# Mutating an antibody Fv against a Paenibacillus carrier domain-containing protein

The target is a carrier domain-containing protein from Paenibacillus.

Target sequence: MISIRNQVEQFIYELMDRPPSAALHNRLVDNGFDSIMFIRLMVLIEKKYGIEIQDEFLIMENMSTIDEVVVFIQNYSQ

Starting Fv, numbered sequentially along each chain: VH: QVQLVQSGAEVKKPGASVKVSCKASGYTLTDFAFHWVRQAPGQGLEYMGWILPSNGKKNYAQKFQGRVTMTRDTSISTVYMEVRRLRSDDTAVYYCATMGPENDVWGQGTLVTVSS VL: DIVMTQSPSSLSASVGDRVTITCRASQNIYDNLHWYQHEPGKAPKLLIYAANNLAGGVTSRFSGSGSGTDFTLTISTLQPEDFATYYCLQVYSNPPTFGGGTKVDIK

Folding the sequences together gives this model.
Amino acid sequence: MISIRNQVEQFIYELMDRPPSAALHNRLVDNGFDSIMFIRLMVLIEKKYGIEIQDEFLIMENMSTIDEVVVFIQNYSQ
Amino acid sequence: QVQLVQSGAEVKKPGASVKVSCKASGYTLTDFAFHWVRQAPGQGLEYMGWILPSNGKKNYAQKFQGRVTMTRDTSISTVYMEVRRLRSDDTAVYYCATMGPENDVWGQGTLVTVSS
Amino acid sequence: DIVMTQSPSSLSASVGDRVTITCRASQNIYDNLHWYQHEPGKAPKLLIYAANNLAGGVTSRFSGSGSGTDFTLTISTLQPEDFATYYCLQVYSNPPTFGGGTKVDIK
């Protein structure tokens, strides 16, 4: 069973076509993460966790680091 | 305590294959990517490839494409790296590692000697 | 593949010296560079991740700087235990690639 953080990291490495040891500790946009990748990430999260993210929560600026994405997932299911 | 323990040293003839194991203890295998690195005598570190045990996705450096196979067995917390059609210049210490952005864990290394 | 050109290939320095080692990437890798220390008979040890972040348990005598294509590892006050070979590793693009290494001999 994979942790939420490690799953999010693996999705991001795949979306960015980066090695899984890429330096993603800073803001994702500073590593070339863009809005198209953000939407694709949200789709991957929806499929993985069986959730449907409402459009009002699809705000890239509120999920600019891996930690912020993880917190979003944890809070969204309640 | 998180550890990676590799299989023991091997002596092989040219043309043979070697399969090195890397057993993880102290963490869930599917949480991490596993990297393979080797060092030939008198040479620098050489990156070989990685495997993601959660889904089996892999990437091999071009030099090893077609000769290397990386696999996993999540039931025994182990990843494997196999080199086929061994040559004398494959003599090296082979390392497995988890390379996180903030922390690494490395195996102790496995010496593979290829000699006629 | 991204080529990492590391210099110098070797150096000799005295205890207490300030030592700098450089890596140049063949293309922009942003901050996706790690520095490793490697002693014969031991596994490599991560010193610096993401260009300028000190790895856990690593003495603050080590520091990293740079971004884009040019990166520097600095040892502020060389100690006897710093005798080793140092490698940069780019983790921006598949496959990751090491620099050629810098052997530091302490006299």
């Amino acid at each position: 069973m994979i942790s939420i953080r490690n799953q999010v990291e693996q999705f991001i490495y795949e979306l960015m076509d980066r090695p899984p040891s890429a330096a993603l500790h800073n803001r994702l946009v500073d590593n070339g993460f863009d809005s198209i990748m953000f939407i694709r990430l949200m789709v991957l999260i929806e499929k993985k966790y069986g959730i449907e993210i409402q459009d009002e929560f699809l705000i890239m600026e509120n999920m600019s680091t891996i930690d912020e994405v993880v917190v979003f997932i944890q809070n969204y299911s309640q | 305590q998180v550890q990676l323990v590799q299989s023991g040293a091997e002596v092989k003839k040219p043309g043979a294959s070697v399969k090195v194991s890397c057993k993880a203890s102290g963490y869930t295998l599917t949480d991490f990517a596993f990297h393979w690195v080797r060092q030939a005598p008198g040479q620098g570190l050489e990156y070989m490839g990685w495997i993601l045990p959660s889904n089996g996705k892999k990437n091999y450096a071009q030099k090893f494409q077609g000769r290397v196979t990386m696999t996993r067995d999540t039931s025994i917390s182990t990843v494997y790296m196999e080199v086929r059609r061994l040559r004398s210049d494959d003599t090296a210490v082979y390392y497995c590692a988890t390379m996180g952005p903030e922390n690494d864990v490395w195996g102790q290394g496995t010496l593979v000697t290829v000699s006629s | 593949d991204i080529v990492m050109t590391q210099s110098p290939s070797s150096l000799s320095a005295s205890v207490g010296d300030r030592v700098t080692i450089t890596c140049r990437a063949s293309q922009n890798i942003y901050d996706n560079l790690h520095w490793y220390q490697h002693e014969p008979g031991k596994a490599p040890k991560l010193l610096i991740y993401a260009a300028n972040n000190l790895a856990g348990g690593v003495t603050s005598r080590f520091s990293g700087s740079g971004s884009g294509t040019d990166f520097t590892l600095t040892i502020s006050t060389l100690q006897p235990e710093d005798f080793a070979t140092y490698y940069c590793l780019q983790v921006y693009s598949n496959p990751p690639t090491f620099g050629g290494g810098t052997k530091v001999d302490i006299k």

All structures and binding effects described here are computed predictions, not measurements.

## Heavy L52F

Heavy L52, in CDR-H2, rests against target Q10 and is replaced by phenylalanine. Binding to the target is predicted to improve under L52F, and this mutant becomes the running best.

The ring packs against target Y13, E14 and P20. Elsewhere, light N32 gains a hydrogen bond to target R18, while the backbone of heavy T30 loses one to target Q10. In this background, the larger side chain probably helps by bridging a target helix and the loop that follows it.

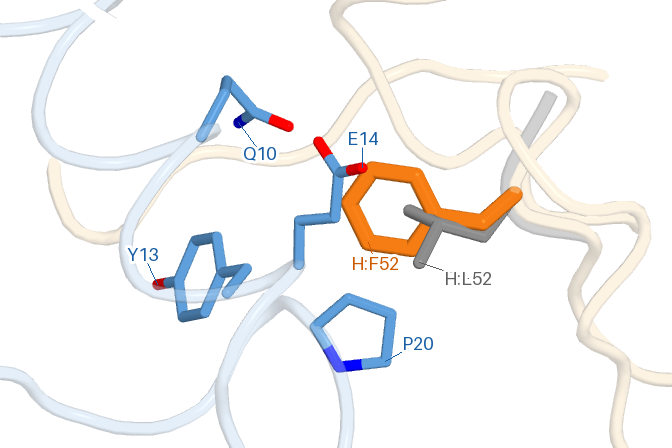
Heavy L52F, with the old binder laid onto the new pose, showing the old side chain in gray, the new in orange, and target Q10, Y13, E14 and P20 in blue. Throughout, dashed lines are the polar contacts of just the one model drawn; only those that persist from model to model count as bonds in the text.

## Heavy W50I and light V91T

Heavy W50, in CDR-H2, lies against target P20 and becomes isoleucine. Light V91, in CDR-L3, contacts target S21 and A22 and becomes threonine. Compared with the running best, the mutant is predicted to bind far more weakly, and both mutations are dropped.

The Fv cannot be placed reliably on the target, so its new contacts are unknown. Removing an aromatic face from a proline could be costly, as could putting a hydroxyl into a packed site, but the two effects cannot be separated.

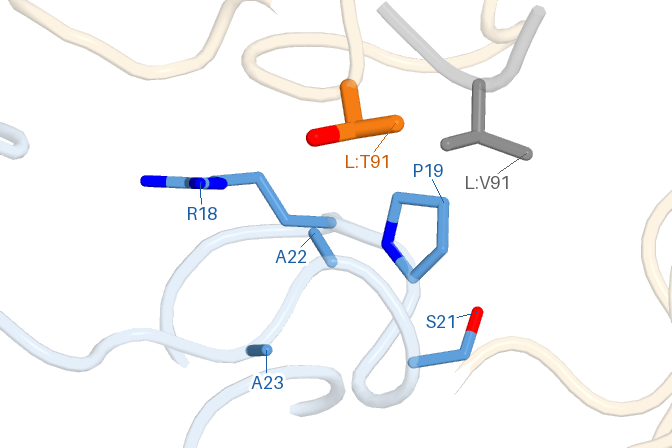
Light V91T, shown with target R18, P19, S21, A22 and A23.

## Heavy F32Y and heavy N103F

Heavy F32, in CDR-H1, packs against target I2 and Q10 and becomes tyrosine. Heavy N103, in CDR-H3, has no consistent target contact and becomes phenylalanine. The double mutant shows better predicted binding, and both mutations are carried forward.

Heavy Y32 only grazes target N6, and heavy F103 still has no stable partner on the target. The new packing lies elsewhere: heavy D31 against target N6, heavy H35 against target S21, and heavy P101 against target A23. Light N32 loses its hydrogen bond to the backbone of target A23. The pair may act by settling the heavy-chain loops, though neither mutation can be credited alone.

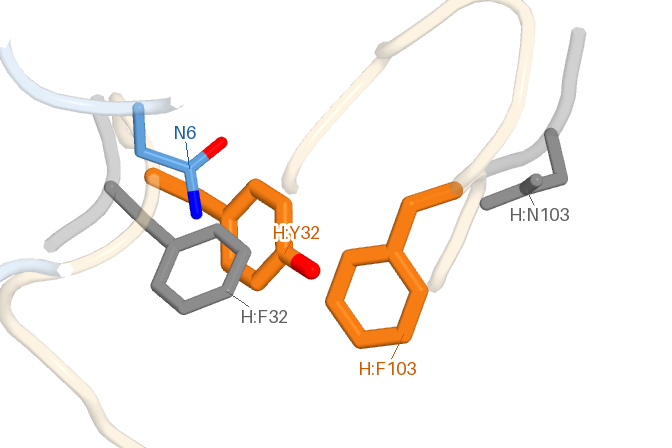
Heavy F32Y and N103F with target N6, the old binder laid onto the new pose.

## Heavy P101I

Heavy P101, the CDR-H3 residue now resting on target A23, becomes isoleucine. The computed outcome is strongly negative for binding, and the running best keeps its proline.

Isoleucine merely brushes target Y13 and S21. Heavy D31 loses its hydrogen bond to the backbone of target S3 and its packing against target N6, and light N94 loses a hydrogen bond to target D17. Because proline restricts the backbone, these scattered losses suggest that it holds a loop shape on which the wider fit depends.

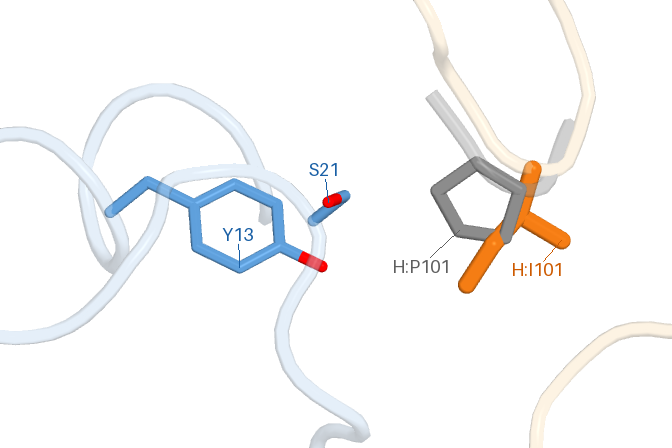
Heavy P101I with target Y13 and S21, the old binder laid onto the new pose.

## Heavy Y32L and heavy P101G

Heavy Y32, in marginal contact with target N6, becomes leucine, while heavy P101, against target A23, becomes glycine. The sequence containing both is expected to bind much more loosely than the running best and is set aside.

Neither new residue keeps a steady hold on the target, and the pose shifts. Heavy D31 again loses its contacts with target S3 and N6, and heavy H35 comes away from target S21. A more flexible CDR-H3 would fit the result for P101I, but the loss of the ring at heavy position 32 may also contribute.

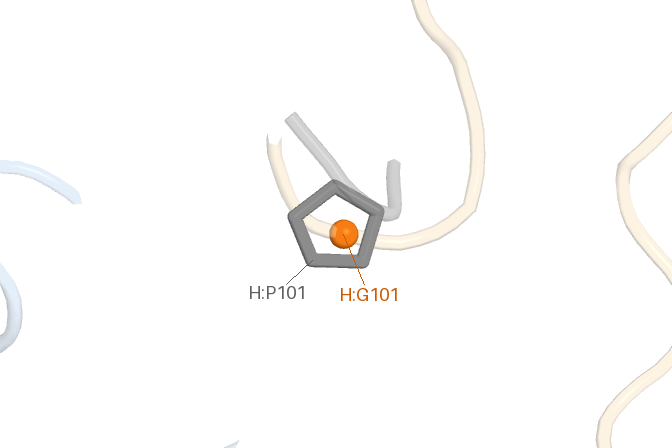
Heavy P101G, with the old binder laid onto the new pose and no target residue close enough to draw.

## Heavy F34I

Heavy F34, in CDR-H1, makes no sustained contact with the target and becomes isoleucine. Predicted binding improves under F34I, which joins the running best.

Isoleucine does not engage the target either. The only gain is packing between heavy F52 and target E14, a contact also seen when that ring was introduced. This position usually faces into the antibody domain, so a smaller side chain may adjust how the loops sit, but the contacts alone do not explain the improvement.

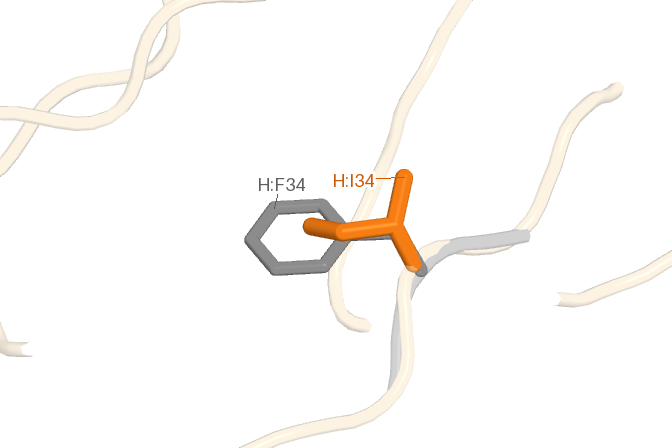
Heavy F34I, with no target residue close enough to draw.

## Heavy D31R

Heavy D31, in CDR-H1, hydrogen-bonds to the backbone of target S3 and packs against target N6. With arginine in its place, the mutant is predicted to bind far more weakly than the running best, so aspartate stays.

Arginine only skims target M1, I2, N6 and Q10, and neighboring heavy T30 loses its hydrogen bond to the backbone of target I2. A short carboxylate can accept a hydrogen bond from a backbone amide, whereas the long, positive arginine side chain is a donor. That mismatch probably loosens the grip on the target's N-terminus.

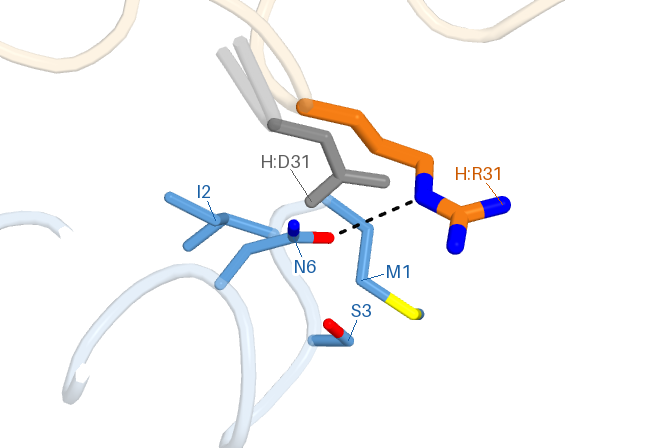
Heavy D31R, shown with target M1, I2, S3 and N6.

## Heavy A33K and heavy F52Y

Heavy A33, in CDR-H1, touches target P20 and becomes lysine. Heavy F52, which spans target Q10, Y13, E14 and P20, becomes tyrosine. The mutant shows much poorer predicted binding, and the running best is unchanged.

No dependable model of the complex emerges. A long, charged lysine plausibly crowds the space around target P20, although the added hydroxyl at heavy position 52 cannot be ruled out as a cause.

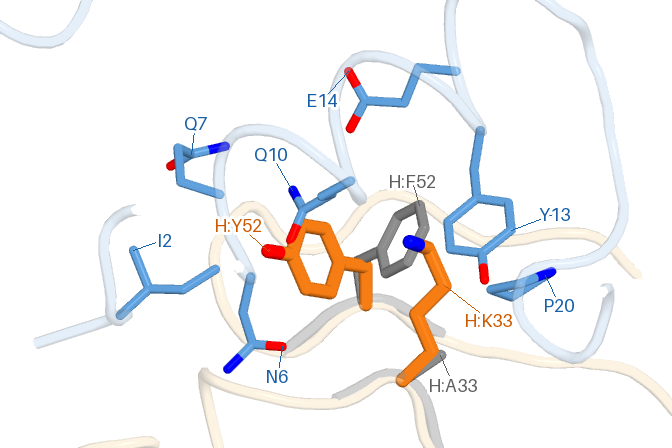
Heavy A33K and F52Y, laid onto the earlier design's pose, with target I2, N6, Q7, Q10, Y13, E14 and P20.

## Light N94K

Light N94, in CDR-L3, hydrogen-bonds to both the backbone and side chain of target D17 and packs against target P19. Replacing it with lysine leaves computed binding essentially flat, and the running best keeps asparagine.

Lysine forms a salt bridge with target D17 and still touches target P19. Heavy W50 also reaches that proline, but heavy F52 loses its packing against target Y13 and E14. The gains and losses appear to cancel: a salt bridge need not add anything when it replaces existing hydrogen bonds.

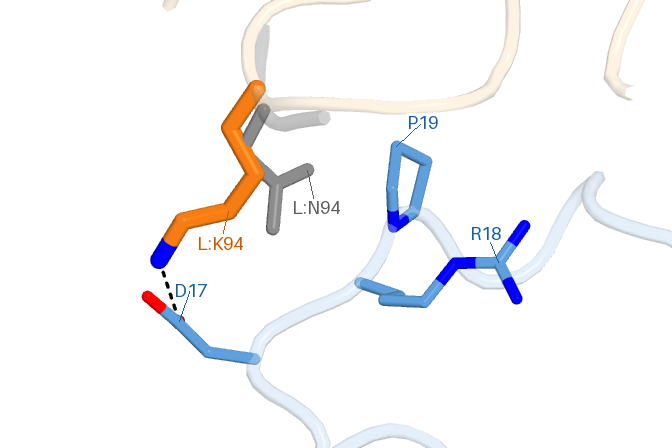
Light N94K, shown with target D17, R18 and P19.

## Heavy F52L

Heavy F52, lying across target Q10, Y13, E14 and P20, reverts to leucine. The sequence containing F52L is predicted to bind about as tightly as the running best, which retains phenylalanine.

Leucine reaches only target Q10 and P20. The backbones of heavy T30 and D31 gain hydrogen bonds to target Q10, while heavy T30 loses its bond to the backbone of target I2. The new bonds may offset the reduced packing. The ring's earlier advantage thus seems to depend on the background, which now includes heavy F32Y, F34I and N103F.

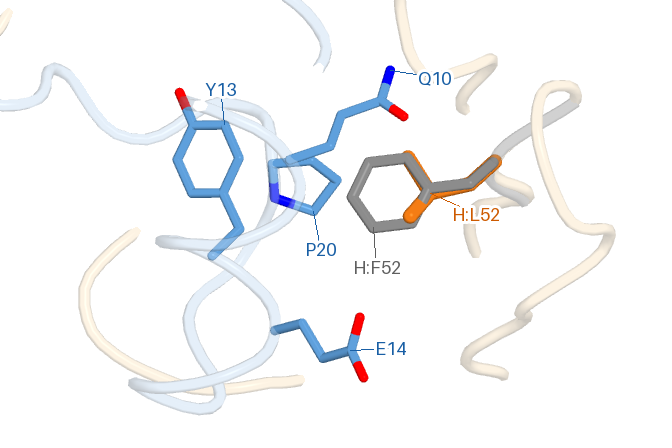
Heavy F52L, shown with target Q10, Y13, E14 and P20.

## Light Y92P

Light Y92, in CDR-L3, hydrogen-bonds through its backbone to target R18 and becomes proline. Binding is predicted to be severely impaired under Y92P, and the mutation is discarded.

The resulting pose is too uncertain to assign contacts. Proline removes the backbone amide hydrogen and limits the backbone's angles, so it probably distorts the loop that runs beside target R18 and P19. Even a contact made by the backbone can depend on the choice of residue.

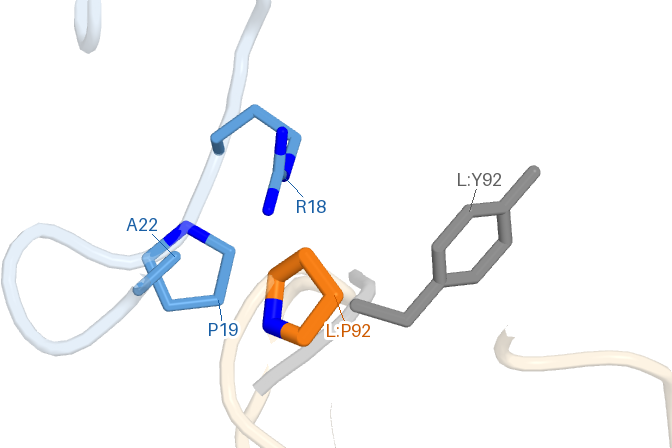
Light Y92P, laid onto the earlier design's pose, with target R18, P19 and A22.

## Light P96A

Light P96, also in CDR-L3, sits against target P19 and becomes alanine. The mutant and the running best are predicted to bind about the same, and the mutation is not adopted.

Alanine still packs against target P19, now joined by light V91. Light Y92 gains packing against target R18, while light N32 loses its hydrogen bond to that residue. A small nonpolar side chain seems sufficient here, even without proline's rigidity.

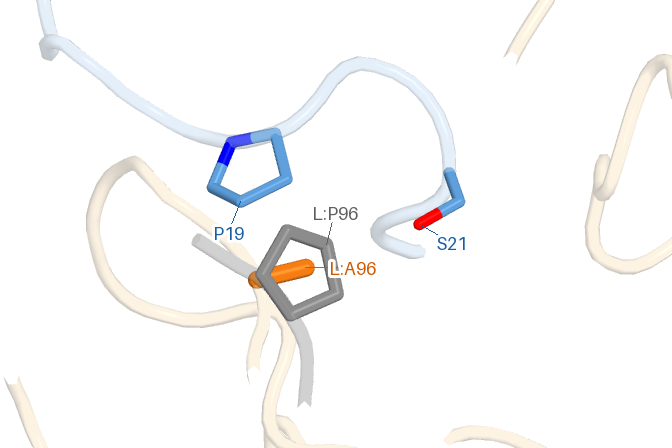
Light P96A, shown with target P19 and S21.

## Heavy F52R

Heavy F52, in contact with target Q10, Y13, E14 and P20, becomes arginine. The mutant shows far poorer modelled binding than the running best and is rejected.

Arginine packs only against target E14, with no salt bridge despite their opposite charges. Heavy P101 moves from target A23 to S21, heavy H35 loses target S21, and heavy T30 loses its hydrogen bond to target I2. Both phenylalanine and leucine cover target Q10 and P20 in this background, which suggests that the site needs nonpolar surface more than a complementary charge.

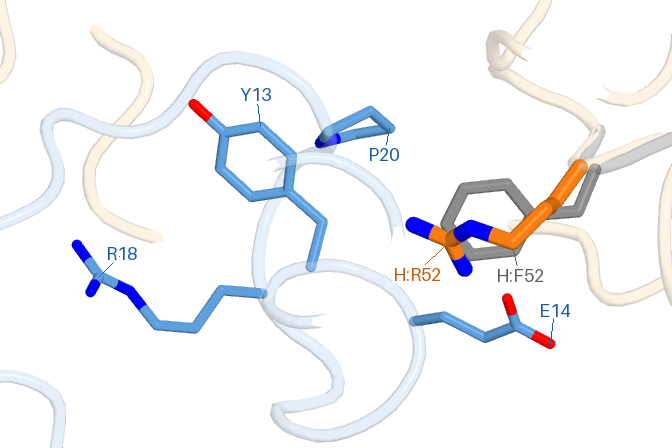
Heavy F52R with target Y13, E14, R18 and P20, the old binder laid onto the new pose.

## Light D31Y

Light D31, in CDR-L1, makes only glancing contact with target H25 and becomes tyrosine. Against the running best, the computed outcome is strongly negative for binding, and aspartate is retained.

Tyrosine packs against target H25 and D30, and its backbone hydrogen-bonds to that of target D30. Light Y30 gains packing against target N31 and G32, and light N32 bonds to the backbone of target N31. Across the interface, however, heavy T30 and D31 lose their hydrogen bonds to target I2 and S3, along with the packing against target N6. The new light-chain contacts may draw the Fv away from a more valuable heavy-chain anchor.

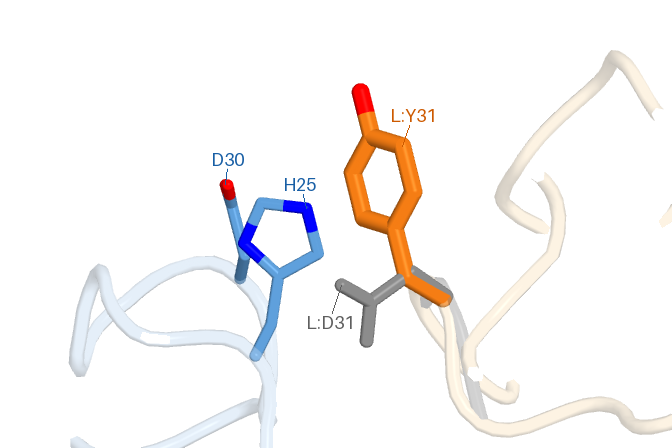
Light D31Y with target H25 and D30, the old binder laid onto the new pose.

## Light N32L

Light N32, in CDR-L1, hydrogen-bonds to target R18 and becomes leucine. The sequence containing N32L is expected to bind with roughly unchanged tightness, so the running best stands.

Leucine packs against target R18, and light Y92 gains a similar contact. Arginine offers a nonpolar stem as well as a charged tip, so packing can apparently substitute for the hydrogen bond.

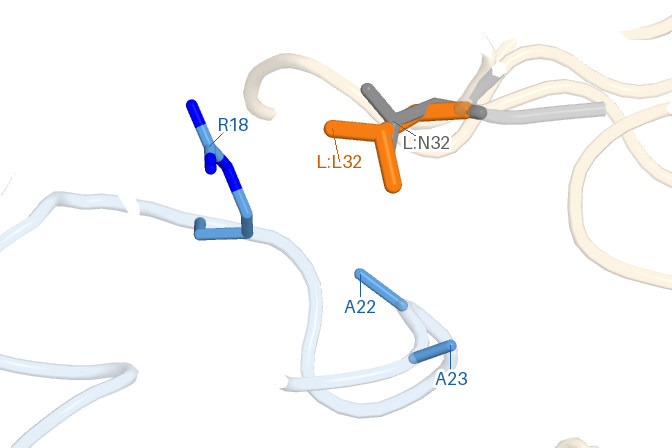
Light N32L, shown with target R18, A22 and A23.

## The design with heavy F32Y, F34I, L52F and N103F

The best design overall carries these four mutations and the original light chain. It is predicted to bind far better than the starting Fv, and its interface is modelled with confidence.

Final sequence: VH: QVQLVQSGAEVKKPGASVKVSCKASGYTLTDYAIHWVRQAPGQGLEYMGWIFPSNGKKNYAQKFQGRVTMTRDTSISTVYMEVRRLRSDDTAVYYCATMGPEFDVWGQGTLVTVSS VL: DIVMTQSPSSLSASVGDRVTITCRASQNIYDNLHWYQHEPGKAPKLLIYAANNLAGGVTSRFSGSGSGTDFTLTISTLQPEDFATYYCLQVYSNPPTFGGGTKVDIK

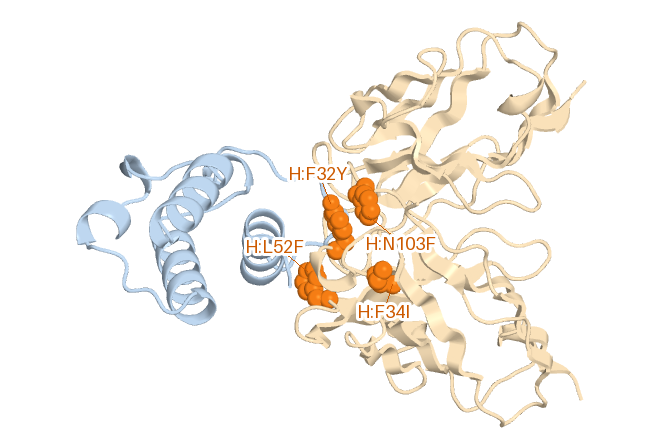
The whole final complex, with the target in pale blue, the binder in pale orange, and side chains that differ from the start as orange spheres.

## What this target wants from a binder

The predictions favor a binder that surrounds the target loop from D17 to A23 while holding the adjacent helix and N-terminus. Heavy A33, H35, W50 and F52 enclose target P20. Heavy position 52 suits a hydrophobic side chain, either phenylalanine or, in the final background, leucine. Nearby, polar heavy S54 and N55 hydrogen-bond to target Q10 and E14.

At the target's N-terminus, the predictions favor short hydrogen-bonding residues, heavy T30 and D31, whose contacts disappear in several of the mutants that fare worst. Indirect support also appears to matter: proline at heavy 101, isoleucine at heavy 34, and heavy Y32 and F103 as a pair.

On the light chain, H34 and V91 hold target S21, and the backbone of Y92 holds target R18. Other light-chain positions are tolerant, accepting asparagine or leucine at 32, asparagine or lysine at 94, and proline or alanine at 96.

The predictions disfavor arginine at heavy 31 or 52, isoleucine at heavy 101, proline at light 92, and tyrosine at light 31, despite the contacts that tyrosine adds. Three combinations also fare badly, with no single mutation isolated as the cause: heavy W50I with light V91T, heavy Y32L with P101G, and heavy A33K with F52Y.